# Tuning a nanobody against an F420-dependent oxidoreductase

Target, a TIGR03667 family PPOX class F420-dependent oxidoreductase from a Chloroflexota bacterium: MSDNIHDFEDLIRDSQFAWFTTVRADGQPQPTPVWFIWDGATFVIYSQPQAQKVRNLRANPKVALSFAGDDEGEEYLVVMGHAAIDAQAPAPKDNAAYMAKYSAGIANIDMTPDSFNATFSLAIRITPMRVRGE

Starting nanobody: EVQLVESGGGLVQPGGSLRLSCAASGYTDSIQKTGWYRQAPGKGREFVAAILKSGSTNYADSVKGRFTISRDNSKNTVYLQMNSLRAEDTAVYYCAAVDFEALFKRYWGQGTQVTVSS

The target site combines helix residues (including Lys53, Asn108, Ile109 and Thr119), a strand (Thr32 to Val34) and loop residues (including Phe17, Trp35, Gln48, Asp110, Met111 and Phe120). Numbering runs sequentially along each chain, without an antibody scheme.

All structures and binding effects here are computed, not measured. Each round changes the current lead, initially the starting nanobody.

## Round 1

Q: Binder Asn58, in CDR2, hydrogen-bonds to the backbone of target Asp110. What is the predicted effect of p.Asn58Gln on binding?

A: Neutral, so the lead stays. The longer amide loses that bond and only grazes target Asp110, Met111 and Ser115, suggesting the bond is dispensable.

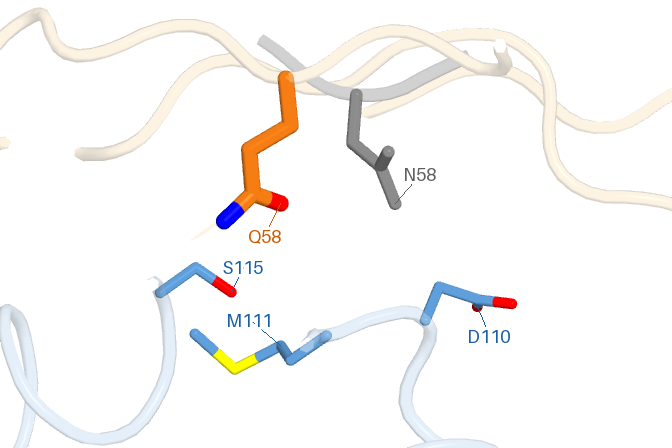
The p.Asn58Gln change beside target Asp110, Met111 and Ser115, with the old side chain gray, the new one orange and target residues blue. Only one of the repeated predictions is pictured each time, with dashes for its possible hydrogen bonds; the text follows the consensus of the predictions, so the two can differ.

## Round 2

Q: Binder Leu52 (CDR2) brushes target Thr119, while Phe104 (CDR3) rests against target Trp35, Ile109 and Phe120. Is p.Leu52Ile with p.Phe104Tyr predicted to at least match the current lead?

A: No, it falls short and is dropped. Tyr104 keeps the same partners, Ile52 grazes target Met111 and Thr119, and binder Gln32 loses its hydrogen bond to target Gln48. The added hydroxyl may suit these hydrophobic surroundings poorly, but either change could be responsible.

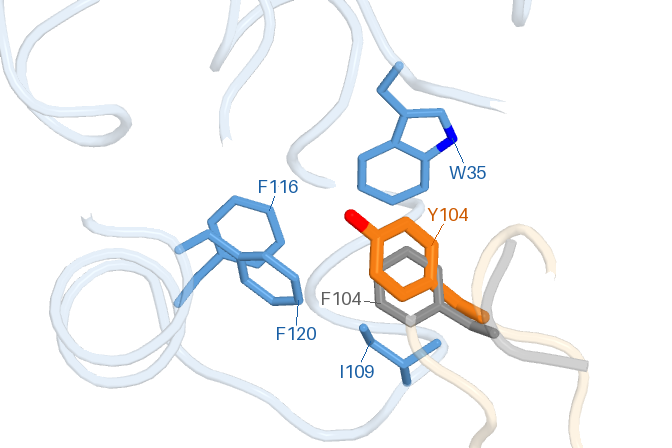
The p.Phe104Tyr change among target Trp35, Ile109, Phe116 and Phe120.

## Round 3

Q: In CDR3, binder Phe100 lies against target Gln48, Met111, Thr119 and Phe120, and Leu103 against target Phe17, Pro33 and Val34. What verdict does the prediction give p.Phe100Leu with p.Leu103Pro?

A: Strongly unfavourable, and the pair is discarded. No reliable pose emerges. Losing the ring could leave a gap, and proline could distort the loop.

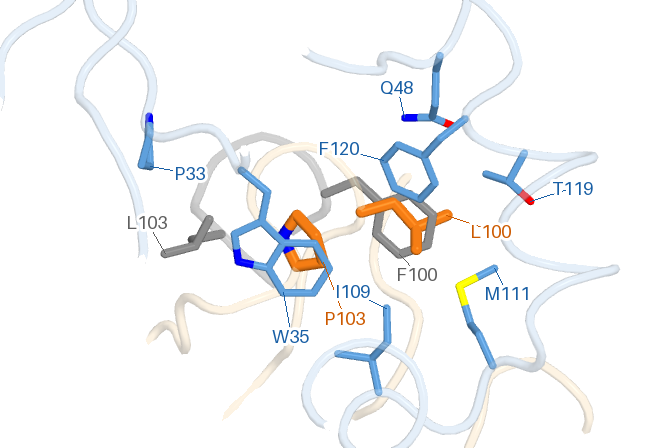
The p.Phe100Leu and p.Leu103Pro changes near target Pro33, Trp35, Gln48, Met111 and Phe120.

## Round 4

Q: Binder Asn58 bonds to target Asp110's backbone, and Phe104 meets target Trp35, Ile109 and Phe120. Does p.Asn58Leu with p.Phe104Leu leave predicted affinity intact?

A: No, it drops sharply, so the lead stays. The binder cannot be placed with confidence. Since round 1 tolerates losing the Asn58 bond, the missing ring is the likelier cause, though this is not isolated.

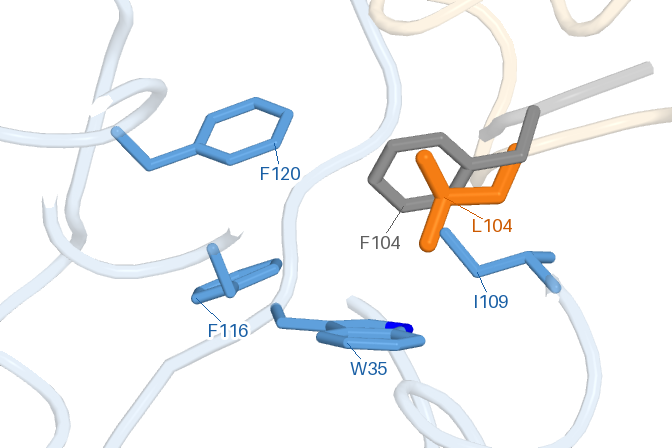
The p.Phe104Leu change among target Trp35, Ile109, Phe116 and Phe120.

## Round 5

Q: In CDR1, binder Gln32 leans on and hydrogen-bonds to target Gln48, while Lys33 bonds to target Ile109's backbone. Would p.Gln32Asp with p.Lys33Tyr strengthen the modelled grip?

A: No, it stays roughly where it was, and neither is kept. Tyr33 preserves the backbone bond. Asp32 hardly reaches target Gln48, but binder Glu101 gains a hydrogen bond to it, perhaps compensating.

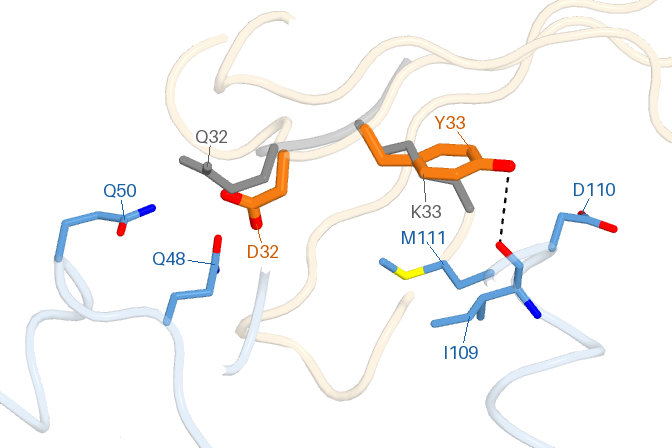
The p.Lys33Tyr and p.Gln32Asp changes near target Gln48, Ile109 and Asp110.

## Round 6

Q: Binder Gln32 bonds to target Gln48, and Asn58 to target Asp110's backbone. How does p.Gln32Asp with p.Asn58Gln affect predicted binding?

A: Positively, and this becomes the current lead. Both new residues keep those bonds, and binder Glu101 again bonds to target Gln48. Two carboxylates accepting hydrogen bonds from that glutamine may help, though neither change earns credit alone.

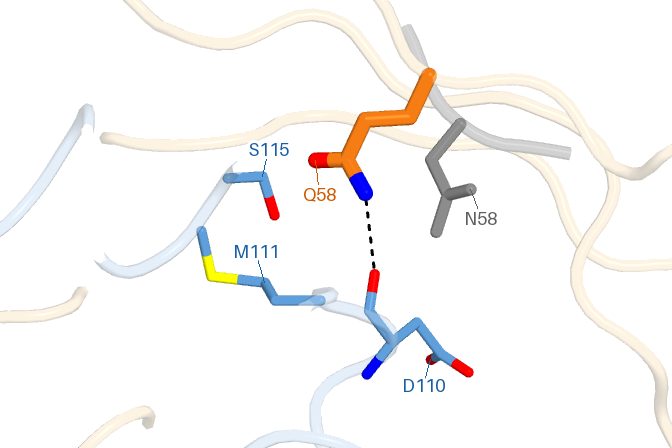
The p.Asn58Gln change beside target Asp110, Met111 and Ser115.

## Round 7

Q: Binder Asp32 and Glu101 (CDR3) both bond to target Gln48, and Glu101 forms a salt bridge with target Lys53. Is p.Asp32Asn with p.Glu101Ser expected to equal the current lead or better?

A: No, it falls far short and is dropped. Asn32 merely brushes target Gln48, Ser101 grazes target Thr32 and Pro33, and binder Phe100 slips off target Met111. Removing both charges probably undoes a polar anchor.

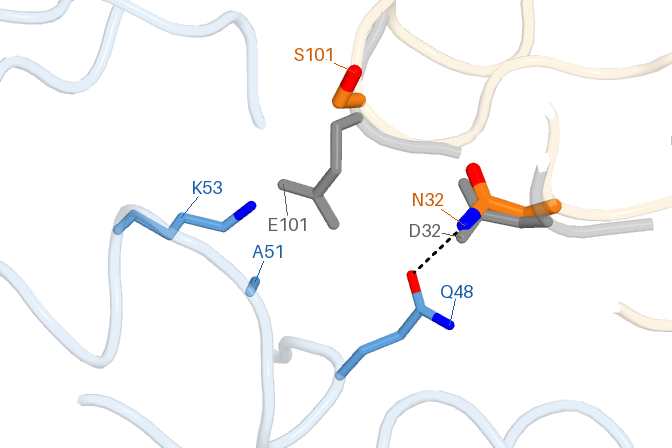
The p.Glu101Ser and p.Asp32Asn changes near target Gln48, Ala51 and Lys53.

## Round 8

Q: Binder Asp32 hydrogen-bonds to target Gln48. What is the computed verdict on p.Asp32Leu?

A: Strongly unfavourable, so Asp32 stays. No dependable pose is found. Leucine's side chain cannot hydrogen-bond, which suggests this spot prefers a polar group.

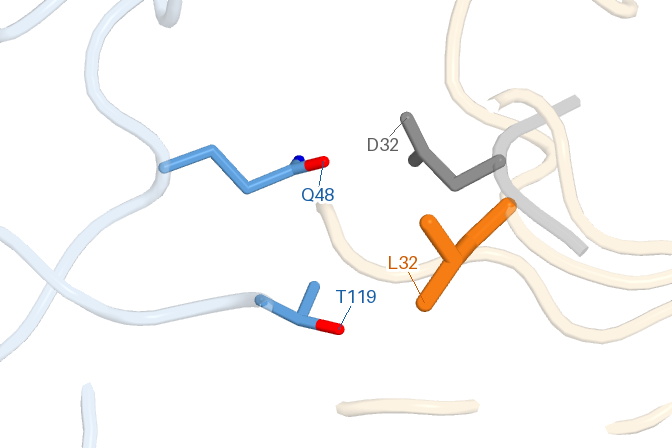
The p.Asp32Leu change near target Gln48 and Thr119.

## Round 9

Q: Binder Val98, in CDR3, makes no consistent contact with the target. Does p.Val98Met leave predicted affinity unchanged?

A: No, it increases, giving a new lead. Met98 settles against target Ile109. Its longer, flexible side chain apparently reaches a hydrophobic surface that valine cannot.

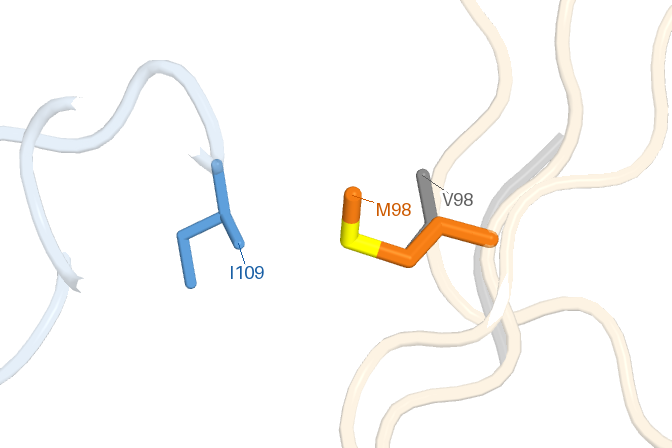
The p.Val98Met change beside target Ile109.

## Round 10

Q: Binder Asp32 and Glu101 share target Gln48, with Glu101 also pairing with target Lys53. Would p.Asp32Asn with p.Glu101Thr strengthen the modelled grip?

A: No, it weakens greatly, and the lead stays. Asn32 bonds to target Ile109's backbone instead, Thr101 only skims target Gln48 and Phe120, and binder Gln58 loses its backbone bond. The salt bridge disappears again, and the shifted contacts suggest the binder reseats.

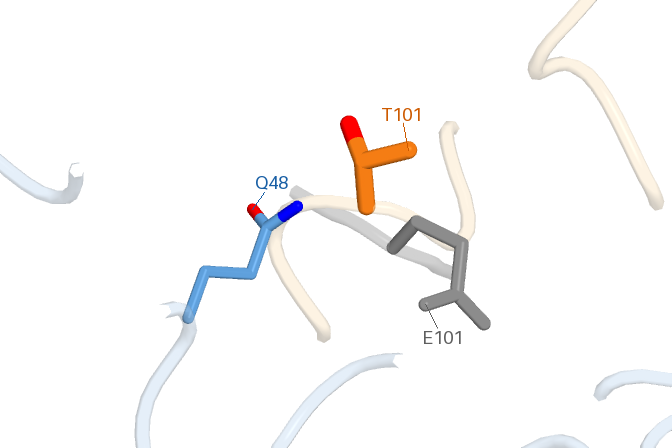
The p.Glu101Thr change near target Gln48, with the old binder laid onto the new pose.

## Round 11

Q: In CDR2, binder Lys53 has no lasting target contact, and Gln58 bonds to target Asp110's backbone. What is the predicted effect of p.Lys53Arg with p.Gln58Ile?

A: Positive, and both enter the current lead. Arg53 just brushes target Gln50. Ile58 presses against target Met111, joined by binder Leu52 and Lys33, though Lys33 loses a bond to target Asp110's backbone. Covering the hydrophobic methionine plausibly outweighs the lost bonds, but neither change is tested alone.

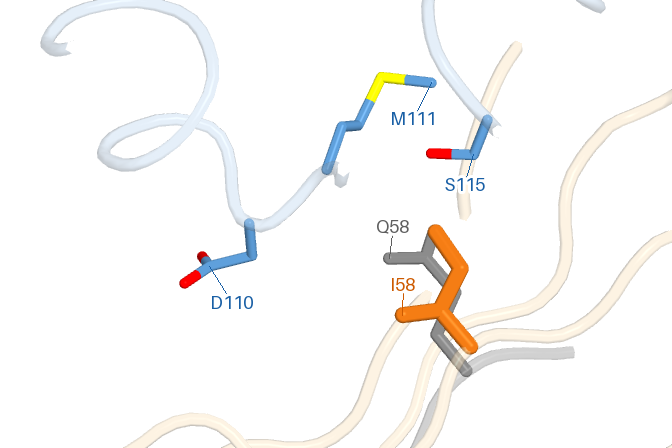
The p.Gln58Ile change beside target Asp110, Met111 and Ser115.

## Round 12

Q: Binder Glu101 holds target Gln48 and Lys53, while Leu103 covers target Phe17, Pro33 and Val34. Does p.Glu101Tyr with p.Leu103Tyr at least match the current lead's predicted binding?

A: No, it falls well short and is discarded. Tyr101 bonds to target Gln30 and rests on Thr32. Tyr103 lies against target Phe17, Pro33 and Trp35, also bonding to the last. These contacts apparently cannot replace the glutamate's, although extra bulk at 103 may also hurt.

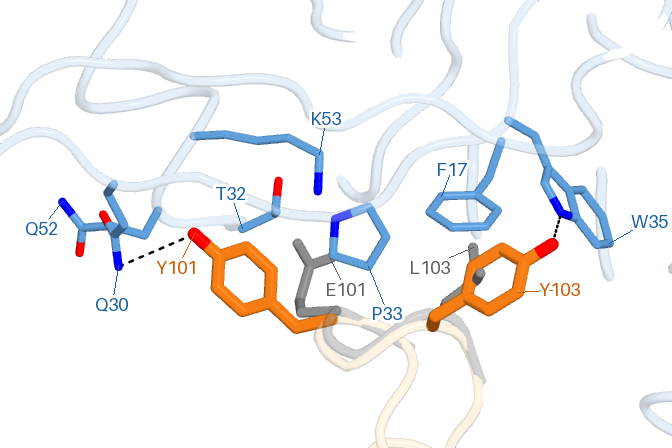
The p.Leu103Tyr and p.Glu101Tyr changes near target Phe17, Gln30, Thr32, Trp35 and Lys53.

## Round 13

Q: Binder Asp32 bonds to target Gln48, and Leu52 sits against target Met111. What verdict does the prediction give p.Asp32Tyr with p.Leu52Ile?

A: Strongly unfavourable, so neither is kept. Tyr32 leans on target Gln48 without bonding, and Ile52 only skims target Met111, Ser115 and Thr119. Either loosened contact could contribute.

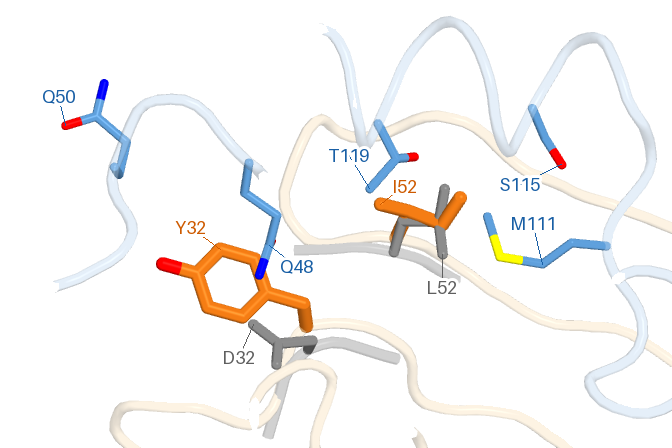
The p.Leu52Ile and p.Asp32Tyr changes near target Gln48, Met111, Ser115 and Thr119.

## Round 14

Q: Binder Met98 rests on target Ile109. Does p.Met98Val leave predicted affinity intact?

A: No, it drops, and Met98 stays. Valine again makes no consistent contact, supporting the idea that reach matters here.

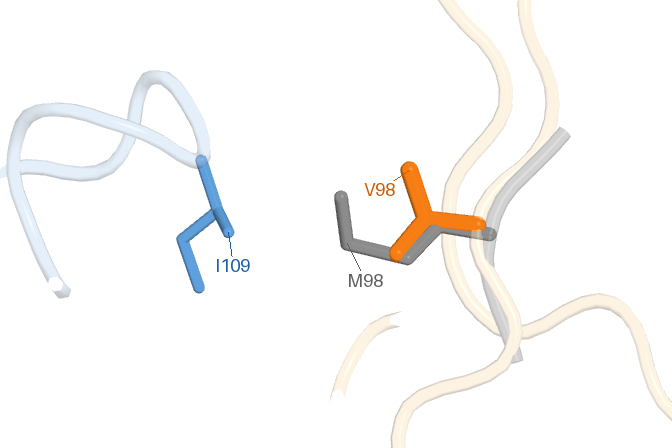
The p.Met98Val change beside target Ile109.

## Round 15

Q: Binder Ile58 touches target Met111, and Met98 touches target Ile109. Would p.Ile58Gln with p.Met98Val strengthen the modelled grip?

A: No, it weakens, and the lead stays. Binder Gln58 and Lys33 regain bonds to target Asp110's backbone, but Lys33 leaves target Met111 and Val98 lacks a steady partner. Because p.Met98Val alone also weakens predicted binding, position 58's share remains unclear.

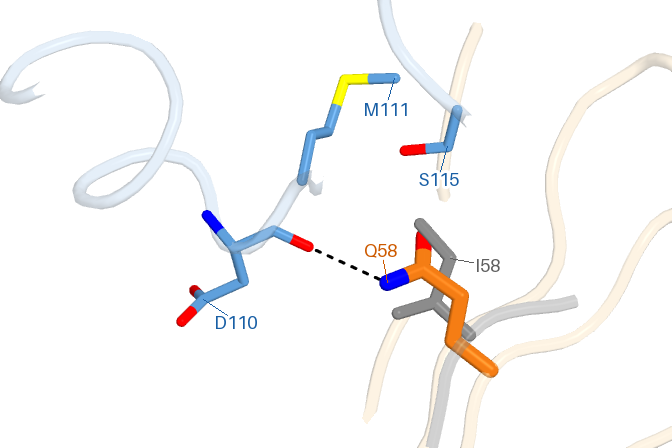
The p.Ile58Gln change beside target Asp110, Met111 and Ser115.

## What this target wants

The best design, from round 11, carries p.Gln32Asp, p.Lys53Arg, p.Asn58Ile and p.Val98Met. It has a confidently modelled interface and is predicted to bind far better than the start.

Final nanobody: EVQLVESGGGLVQPGGSLRLSCAASGYTDSIDKTGWYRQAPGKGREFVAAILRSGSTIYADSVKGRFTISRDNSKNTVYLQMNSLRAEDTAVYYCAAMDFEALFKRYWGQGTQVTVSS

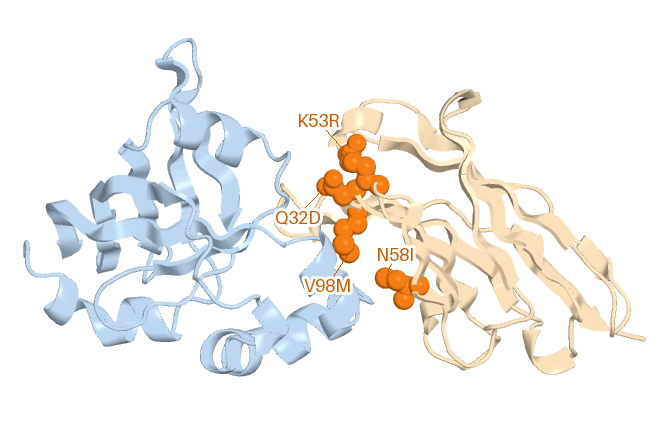
The final complex, with the target pale blue, the binder pale orange and side chains differing from the start as orange spheres.

The predictions favor a hydrophobic CDR3 core: aromatic Phe100 and Phe104 against target Phe120 and nearby residues, Leu103 on the target's strand, and a long Met98 reaching target Ile109. Binder Leu52 and Ile58 add nonpolar cover for target Met111.

Around that core, they favor acids at binder 32 and 101, both bonding to target Gln48, with Glu101 also pairing with target Lys53. Binder Tyr37 and Arg106, never varied, hold target Asp110, while Lys33 bonds to target Ile109's backbone.

They argue against leucine at binder 32 and valine at 98. On evidence from paired changes only, they also discourage removing the charge at 101, swapping the rings at 100 or 104 for leucine, and replacing Leu52 or Leu103.